# Fitting a nanobody to pyridoxamine 5'-phosphate oxidase

An arginine on one of the target's helices stood at the heart of this binding site, with a phenylalanine one turn away and an acidic loop nearby. The target was pyridoxamine 5'-phosphate oxidase from an unclassified Acidobacteriota bacterium, possibly a single domain of it, and the binder was a 113-residue nanobody. All structures and outcomes described here were predicted by computer, and none was measured.

Target sequence: MIKQLSQEQSRELLRKCRIGRLGCIAGDEPYVVPVSYIFDGECAYMHSLPGHKIYAMRAHPRACLQVDEIEDDLRWKSVLAFGHYEEITNQDERARALAFLLSRFPQLTPVESFIVEDAGAPAPIVFRIRISRLTGICEGD

Starting nanobody: QVQLVESGGGLVQPGRSLRLSCAASGYTYDILDAAWYRQAPGKQRELVASIFERDITIYADSVKGRFTISRDNGKNTVYLQMNSLKPEDTAVYYCNVGIDSYWGQGTQVTVSS

Folding the sequences together gives this model.
Amino acid sequence: MIKQLSQEQSRELLRKCRIGRLGCIAGDEPYVVPVSYIFDGECAYMHSLPGHKIYAMRAHPRACLQVDEIEDDLRWKSVLAFGHYEEITNQDERARALAFLLSRFPQLTPVESFIVEDAGAPAPIVFRIRISRLTGICEGD
Amino acid sequence: QVQLVESGGGLVQPGRSLRLSCAASGYTYDILDAAWYRQAPGKQRELVASIFERDITIYADSVKGRFTISRDNGKNTVYLQMNSLKPEDTAVYYCNVGIDSYWGQGTQVTVSS
Repeated sequence: MIKQLSQEQSRELLRKCRIGRLGCIAGDEPYVVPVSYIFDGECAYMHSLPGHKIYAMRAHPRACLQVDEIEDDLRWKSVLAFGHYEEITNQDERARALAFLLSRFPQLTPVESFIVEDAGAPAPIVFRIRISRLTGICEGD
Repeated sequence: QVQLVESGGGLVQPGRSLRLSCAASGYTYDILDAAWYRQAPGKQRELVASIFERDITIYADSVKGRFTISRDNGKNTVYLQMNSLKPEDTAVYYCNVGIDSYWGQGTQVTVSS
């Protein structure tokens, strides 16, 4: 039987998950990519190279992060977190957000990290989705 | 409604200690990301200390070894233990929960001979 998750259950799934699907508006098309993120109770934090999703969200900041936990066809949870793209440009806030990301992913070495270490490459874009609405559904207990 | 209330500031002599507290009233979730900032007169607000999941911490160079950030999620409270205080630590100290999400009104710390 399919049920709605409470707000607290939805926030707990966001806290637990490490990989999600970030949806954004790219012109007149939906655009969805996998992302690594960390949730602080209010926002989901990410970093990225400049690219299609960044340009799309700069132009239209509405975004959605989807996460799930699937055991099988009859036992699963899914959460949608709706919100707005905020690019973090203040130096102290940016360093704090990166430290927060690394607190969850100490072994994570994404392409963005290698490019930052290469000579002349720009620093990665650090951003968050400020979450304004959560919806969650599940099947099973 | 979430309100952050700082306490524990005051006037102290150099070399003394203070402990700041930040109670997150109305916050019904674990504090996963918190920080203390400070702003001296005529200066920009600066990050002093941050705490994350698994009690991972970072500190400004000027306070390393003297200040310790901590939290107690059972009390929804963030702390800053400030030891070996110097006149340069004089500032208004602000608590933050969630990066730029919730801010306190600030508490004055004055270190003067």

Residues are numbered sequentially along each chain, without an antibody numbering scheme. The central arginine, the target's Arg96, initially touched the nanobody's framework, CDR2 and CDR3. Every mutation was made in the nanobody, and each step was compared with the baseline, the best design up to that point.

## Step 1: L32Y and R54F

Leu32 in CDR1 lay against the target's Arg15 and Asp40, while Arg54 in CDR2 hydrogen-bonded to the backbone of its Ser103. Making both aromatic was predicted to weaken binding. No reliable binding pose emerged, so neither mutation could be singled out, and the baseline stayed.

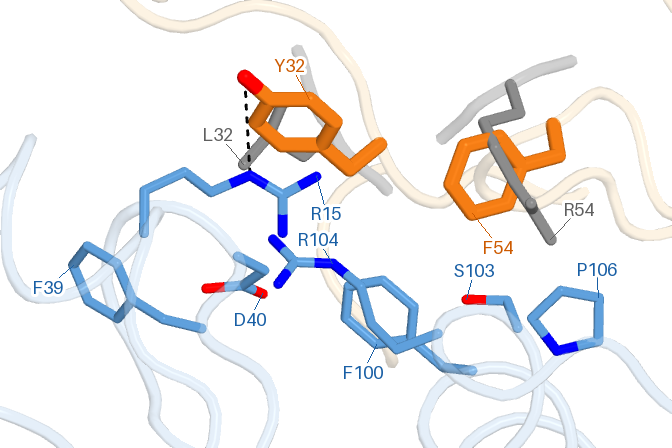
L32Y and R54F near the target's Arg15, Asp40 and Ser103, with old side chains gray, new ones orange and target residues blue. These views use one predicted model apiece and draw its polar contacts as dashes; the text goes by what most predictions agree on, which may be fewer bonds.

## Step 2: Y27T

Tyr27 in CDR1 only grazed the target's Asp40 and Glu42. With threonine there, predicted affinity fell, and the mutation was dropped. Thr27 made no lasting contact, and although new contacts formed elsewhere, the binder's Tyr29 lost its packing against the target's Phe39 and Gly41. The ring at 27 may have helped position the loop.

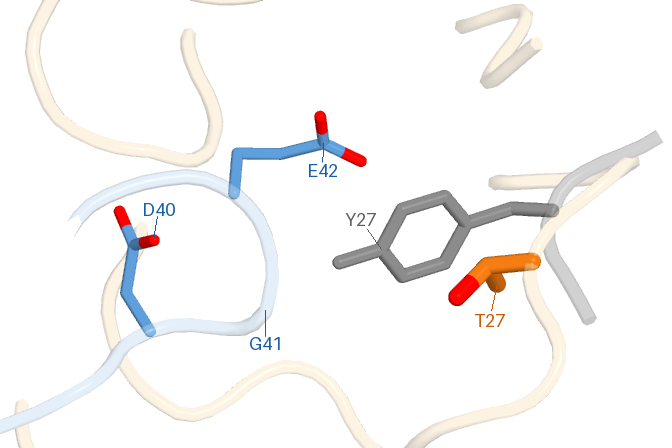
Y27T beside the target's Asp40, Gly41 and Glu42.

## Step 3: I99L and S101T

In CDR3, Ile99 packed against the target's Tyr45, Glu93, Arg96 and Ala97, and its backbone hydrogen-bonded to Tyr45 and Arg128. Ser101 brushed the target's Glu42, Cys43 and Arg130. These conservative mutations were predicted to be severely damaging and were discarded. The complex could not be modelled reliably. Leucine branches differently from isoleucine and may have fitted poorly, but Thr101 could also have been responsible.

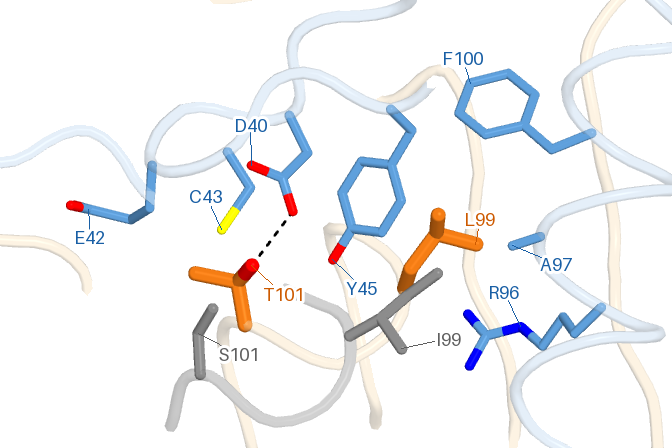
I99L and S101T among the target's Glu42, Tyr45, Arg96 and Ala97.

## Step 4: A35S and Y102R

Ala35 in CDR1 rested on the target's Arg96, and Tyr102 in CDR3 both packed against and hydrogen-bonded to its Glu42. The pair brought a large predicted loss and was rejected. Arginine might seem a natural partner for glutamate, but with no dependable pose, the contacts offered no explanation.

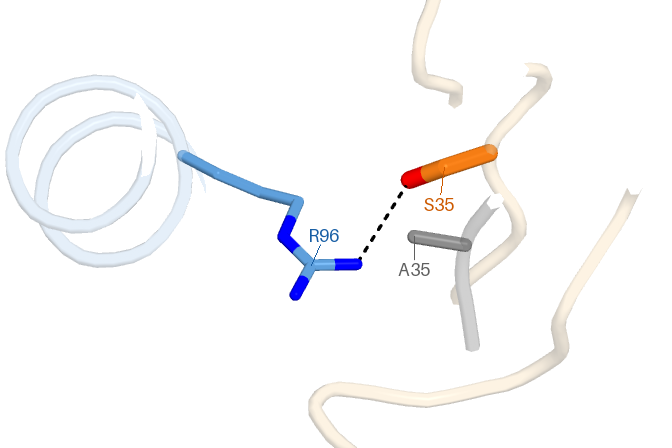
A35S next to the target's Arg96.

## Step 5: E53L, I99V and Y102R

Glu53 in CDR2 formed salt bridges with the target's Arg15 and Arg104. It was mutated together with Ile99, which lay against the target's Tyr45, and Tyr102, the partner of its Glu42. Predicted affinity fell sharply, leaving the baseline unchanged. No credible pose was found. Leucine cannot form salt bridges and valine fills less space, so several causes were plausible.

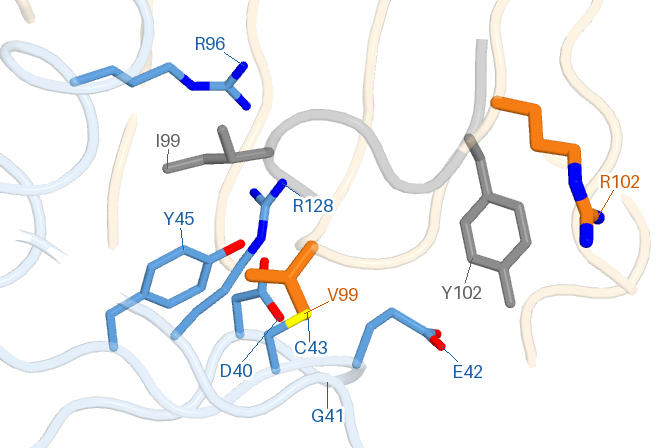
I99V and Y102R, laid onto the earlier design's pose, near the target's Glu42, Tyr45 and Arg96.

## Step 6: Y29F and F52Y

Tyr29 in CDR1 packed against the target's Arg11, Arg15, Phe39 and Gly41, and Phe52 in CDR2 against its Arg96, Ala99 and Phe100. Removing a hydroxyl from one ring and adding one to the other was predicted to strengthen binding, and this design became the baseline.

Phe29 kept the old contacts and added the target's Asp40. Tyr52 retained its packing and gained a hydrogen bond to the target's Arg96, while Ile99 now reached its Phe100. The new bond was a plausible contributor, although the mutations were not tested separately.

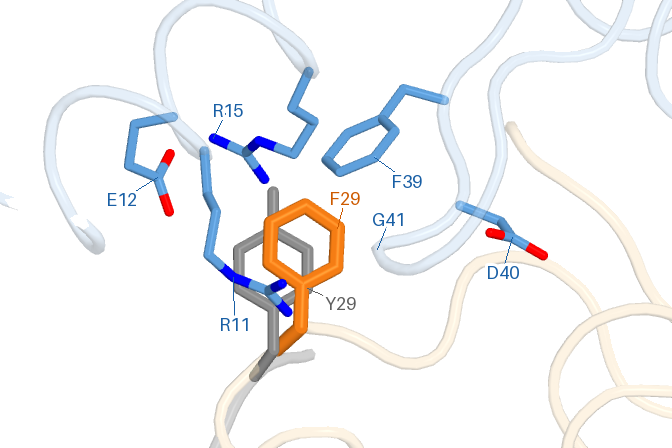
Y29F among the target's Arg11, Arg15, Phe39, Asp40 and Gly41.

## Step 7: F29A and R54G

Phe29 lay between the target's Arg11–Arg15 helix and Phe39–Gly41 loop, whereas Arg54 now only skimmed its Ser103. Truncating both was predicted to impair binding, so neither change was kept. Ala29 scarcely reached the target's Gly41, and Gly54 had no steady partner. The salt bridge from Asp30 to the target's Arg15 disappeared, though Glu53 gained one. Losing the ring's broad packing was the likelier cause.

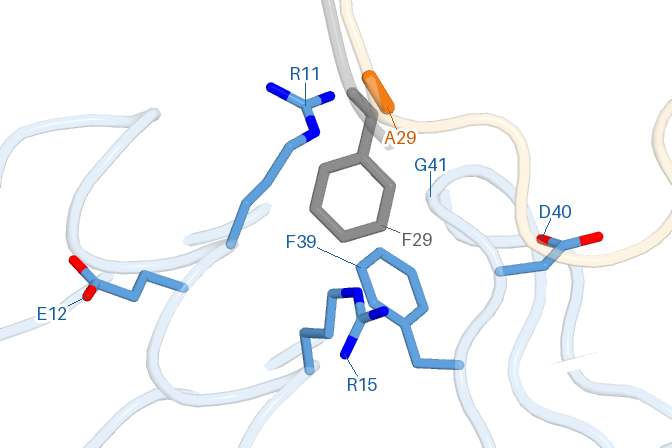
F29A facing the target's Arg11, Arg15 and Phe39.

## Step 8: D30Q and I99V

Asp30 in CDR1 formed a salt bridge with the target's Arg15, and Ile99 was lodged between its Tyr45 and the helix bearing Arg96. The mutations were predicted to weaken binding greatly and were set aside. Gln30 offered only a neutral hydrogen bond to that Arg15. Val99 still touched the target's Tyr45, Ala97 and Phe100, but lost Glu93, Arg96 and the backbone hydrogen bonds. Both lost charge pairing and looser packing could have mattered.

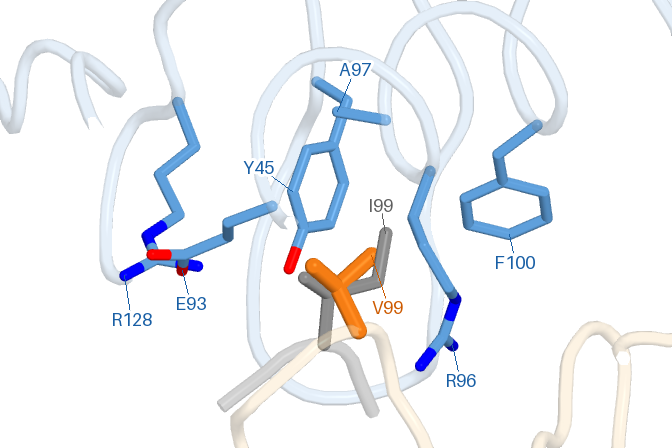
I99V among the target's Tyr45, Glu93, Arg96, Ala97 and Phe100.

## Step 9: D100N

Asp100 in CDR3 sat against the target's Glu93, placing like charges together. Substituting asparagine was predicted to be advantageous and gave a new baseline. Asn100 kept the packing and hydrogen-bonded to that glutamate, although the backbone bond from Ile99 to the target's Tyr45 was lost. An amide of nearly the same shape had probably turned repulsion into attraction.

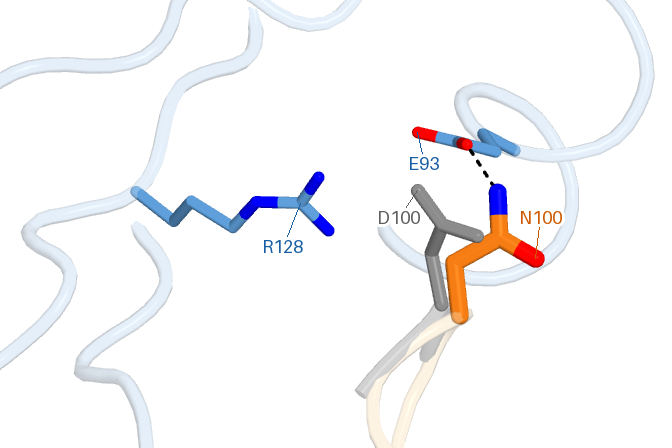
D100N near the target's Glu93 and Arg128.

## Step 10: F29L, L32Q and S101G

Phe29 still bridged the target's helix and loop, Leu32 touched its Arg15, Asp40 and Phe100, and Ser101 lay at the fringe of its Glu42 and Arg130. The result was a large predicted loss, and the baseline held. No trustworthy pose remained. Reduced hydrophobic packing in CDR1 or a more flexible CDR3 might have contributed.

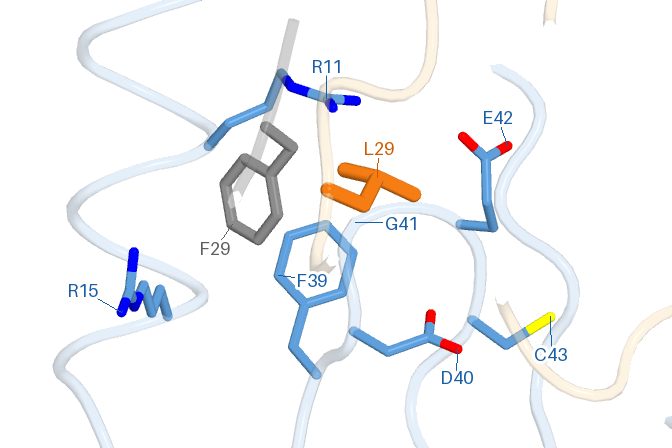
F29L, laid onto the earlier design's pose, near the target's Arg11, Arg15 and Phe39.

## Step 11: F29E and Y52F

Phe29 packed beside the target's Arg11 and Arg15, and Tyr52 hydrogen-bonded to its Arg96. Predicted affinity fell steeply with these mutations, which were not retained. Glu29 formed salt bridges with both neighbouring arginines but lost the target's Phe39–Gly41 loop, and Asp30 lost its hold on the target's Arg15. Phe52 lacked the hydrogen bond, though Asp33 now paired with the target's Arg96. The new salt bridges apparently could not compensate for these losses.

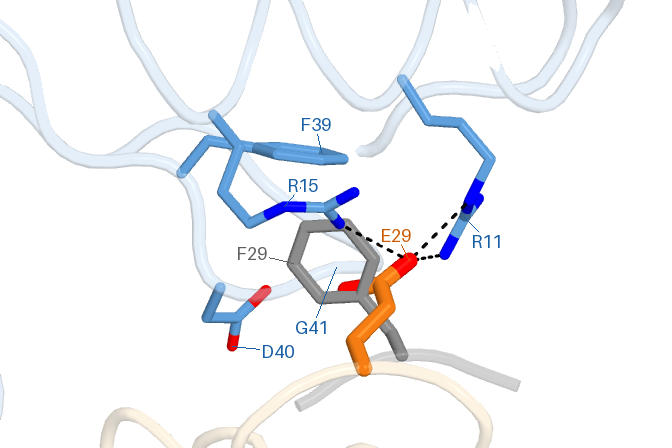
F29E beside the target's Arg11, Arg15, Phe39 and Asp40.

## Step 12: Y27F, S101G and Y102S

Tyr27 now hydrogen-bonded to the backbone of the target's Asp40. Ser101 made only glancing contact, and Tyr102 held the target's Glu42. The combination was predicted to be highly damaging and was abandoned. Without a reliable pose the cause stayed uncertain, although phenylalanine lacks tyrosine's hydroxyl and serine lacks its reach.

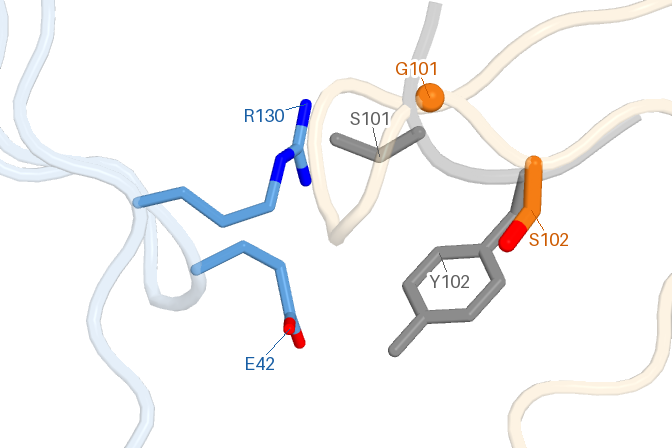
Y102S and S101G, laid onto the earlier design's pose, near the target's Glu42 and Arg130.

## Step 13: D33A, I56V and G98N

Asp33 in CDR1 touched the target's Phe100 and sat close to its similarly charged Asp40. Ile56 in CDR2 rested on the target's Ser103, and Gly98 in CDR3 hardly met its Asp40 and Arg96. Predicted affinity rose, and all three mutations entered the baseline.

Ala33 and Val56 kept the contacts with the target's Phe100 and Ser103, respectively, while Asn98 packed against its Asp40 and hydrogen-bonded to its Glu42. Thr28 gained a hydrogen bond to the target's Arg11, but some contacts with its Arg96 and Arg128 lapsed. Relieved repulsion and the added amide may both have helped.

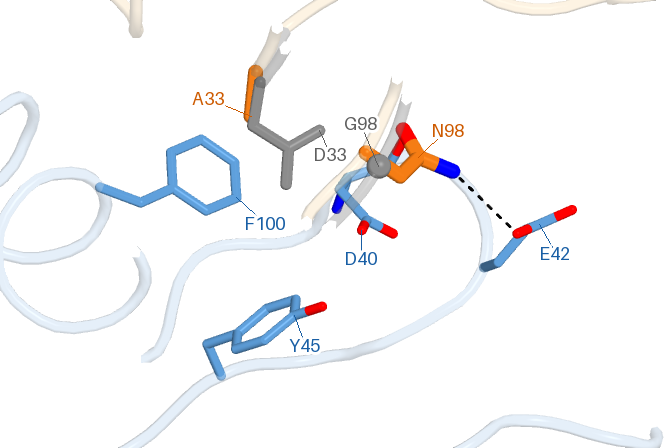
D33A and G98N near the target's Asp40, Glu42, Tyr45 and Phe100.

## Step 14: F29Y and R54G

Phe29 occupied its usual site beside the target's Arg15, and Arg54 lightly touched its Ser103, Arg104 and Pro106. The mutations were predicted to be tolerated, with no clear gain, so the baseline stayed. Tyr29 reproduced the phenylalanine's contacts, Gly54 made no lasting ones, and Thr28 lost its hydrogen bond. This suggested that either ring suited position 29, and that F29A had been the costly mutation in step 7.

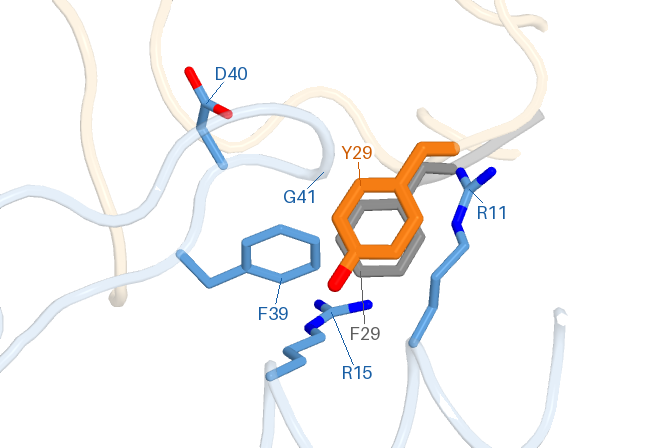
F29Y among the target's Arg11, Arg15, Phe39, Asp40 and Gly41.

## Step 15: Y27D and A34G

In CDR1, Tyr27 hydrogen-bonded to the backbone of the target's Asp40, and Ala34 just reached its Arg96. The pair was predicted to impair binding severely and was rejected. Asp27 found no stable partner, while Gly34 remained marginal. Phe29 slipped from the target's Arg15 and Phe39, echoing step 2. Losing Tyr27 may again have unsettled the loop, though the added charge or glycine's flexibility could have contributed.

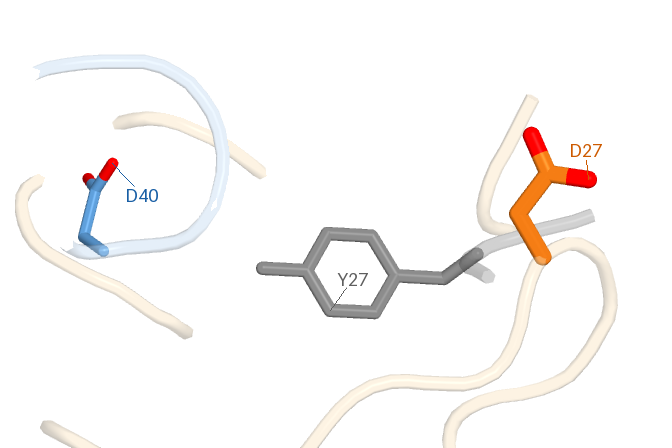
Y27D near the target's Asp40.

## The resulting design

The best design came from step 13 and carried Y29F, D33A, F52Y, I56V, G98N and D100N. It was predicted to bind far more strongly than the starting nanobody, through a confidently modelled interface.

Final nanobody: QVQLVESGGGLVQPGRSLRLSCAASGYTFDILAAAWYRQAPGKQRELVASIYERDVTIYADSVKGRFTISRDNGKNTVYLQMNSLKPEDTAVYYCNVNINSYWGQGTQVTVSS

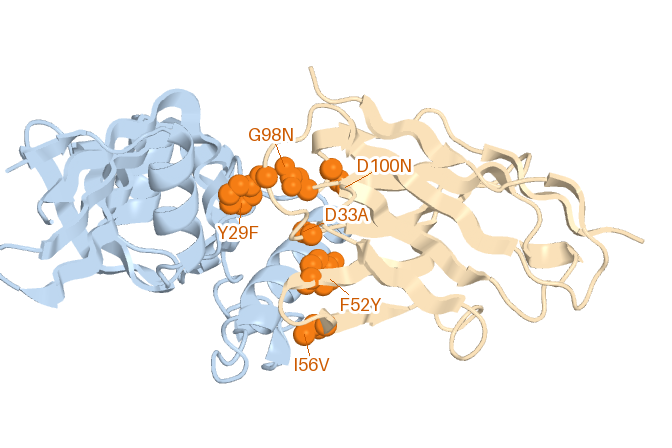
The final complex, with the target pale blue, the binder pale orange and side chains that differ from the start as orange spheres.

## What the target wants from a binder

The predictions favored an aromatic ring at binder position 29, spanning the target's Arg11–Arg15 helix and Phe39–Gly41 loop, with Tyr27 nearby. They also favored Ile99 against the target's Tyr45, Ala97 and Phe100, and Tyr52 hydrogen-bonded to its Arg96. The best design kept acidic Asp30 and Glu53 opposite the target's Arg15 and Arg104, Leu32 against its Phe100, and Tyr102 against its Glu42.

Near the target's acidic Asp40, Glu42 and Glu93, the predictions favored neutral side chains: alanine at binder position 33 and asparagine at 98 and 100, with only the last tested alone. Arg54 appeared dispensable. The predictions argued against placing like charges together, giving up the ring at 29, or replacing Tyr27. Every variant altering Ile99 or Tyr102 also brought a large predicted loss, although always alongside other mutations.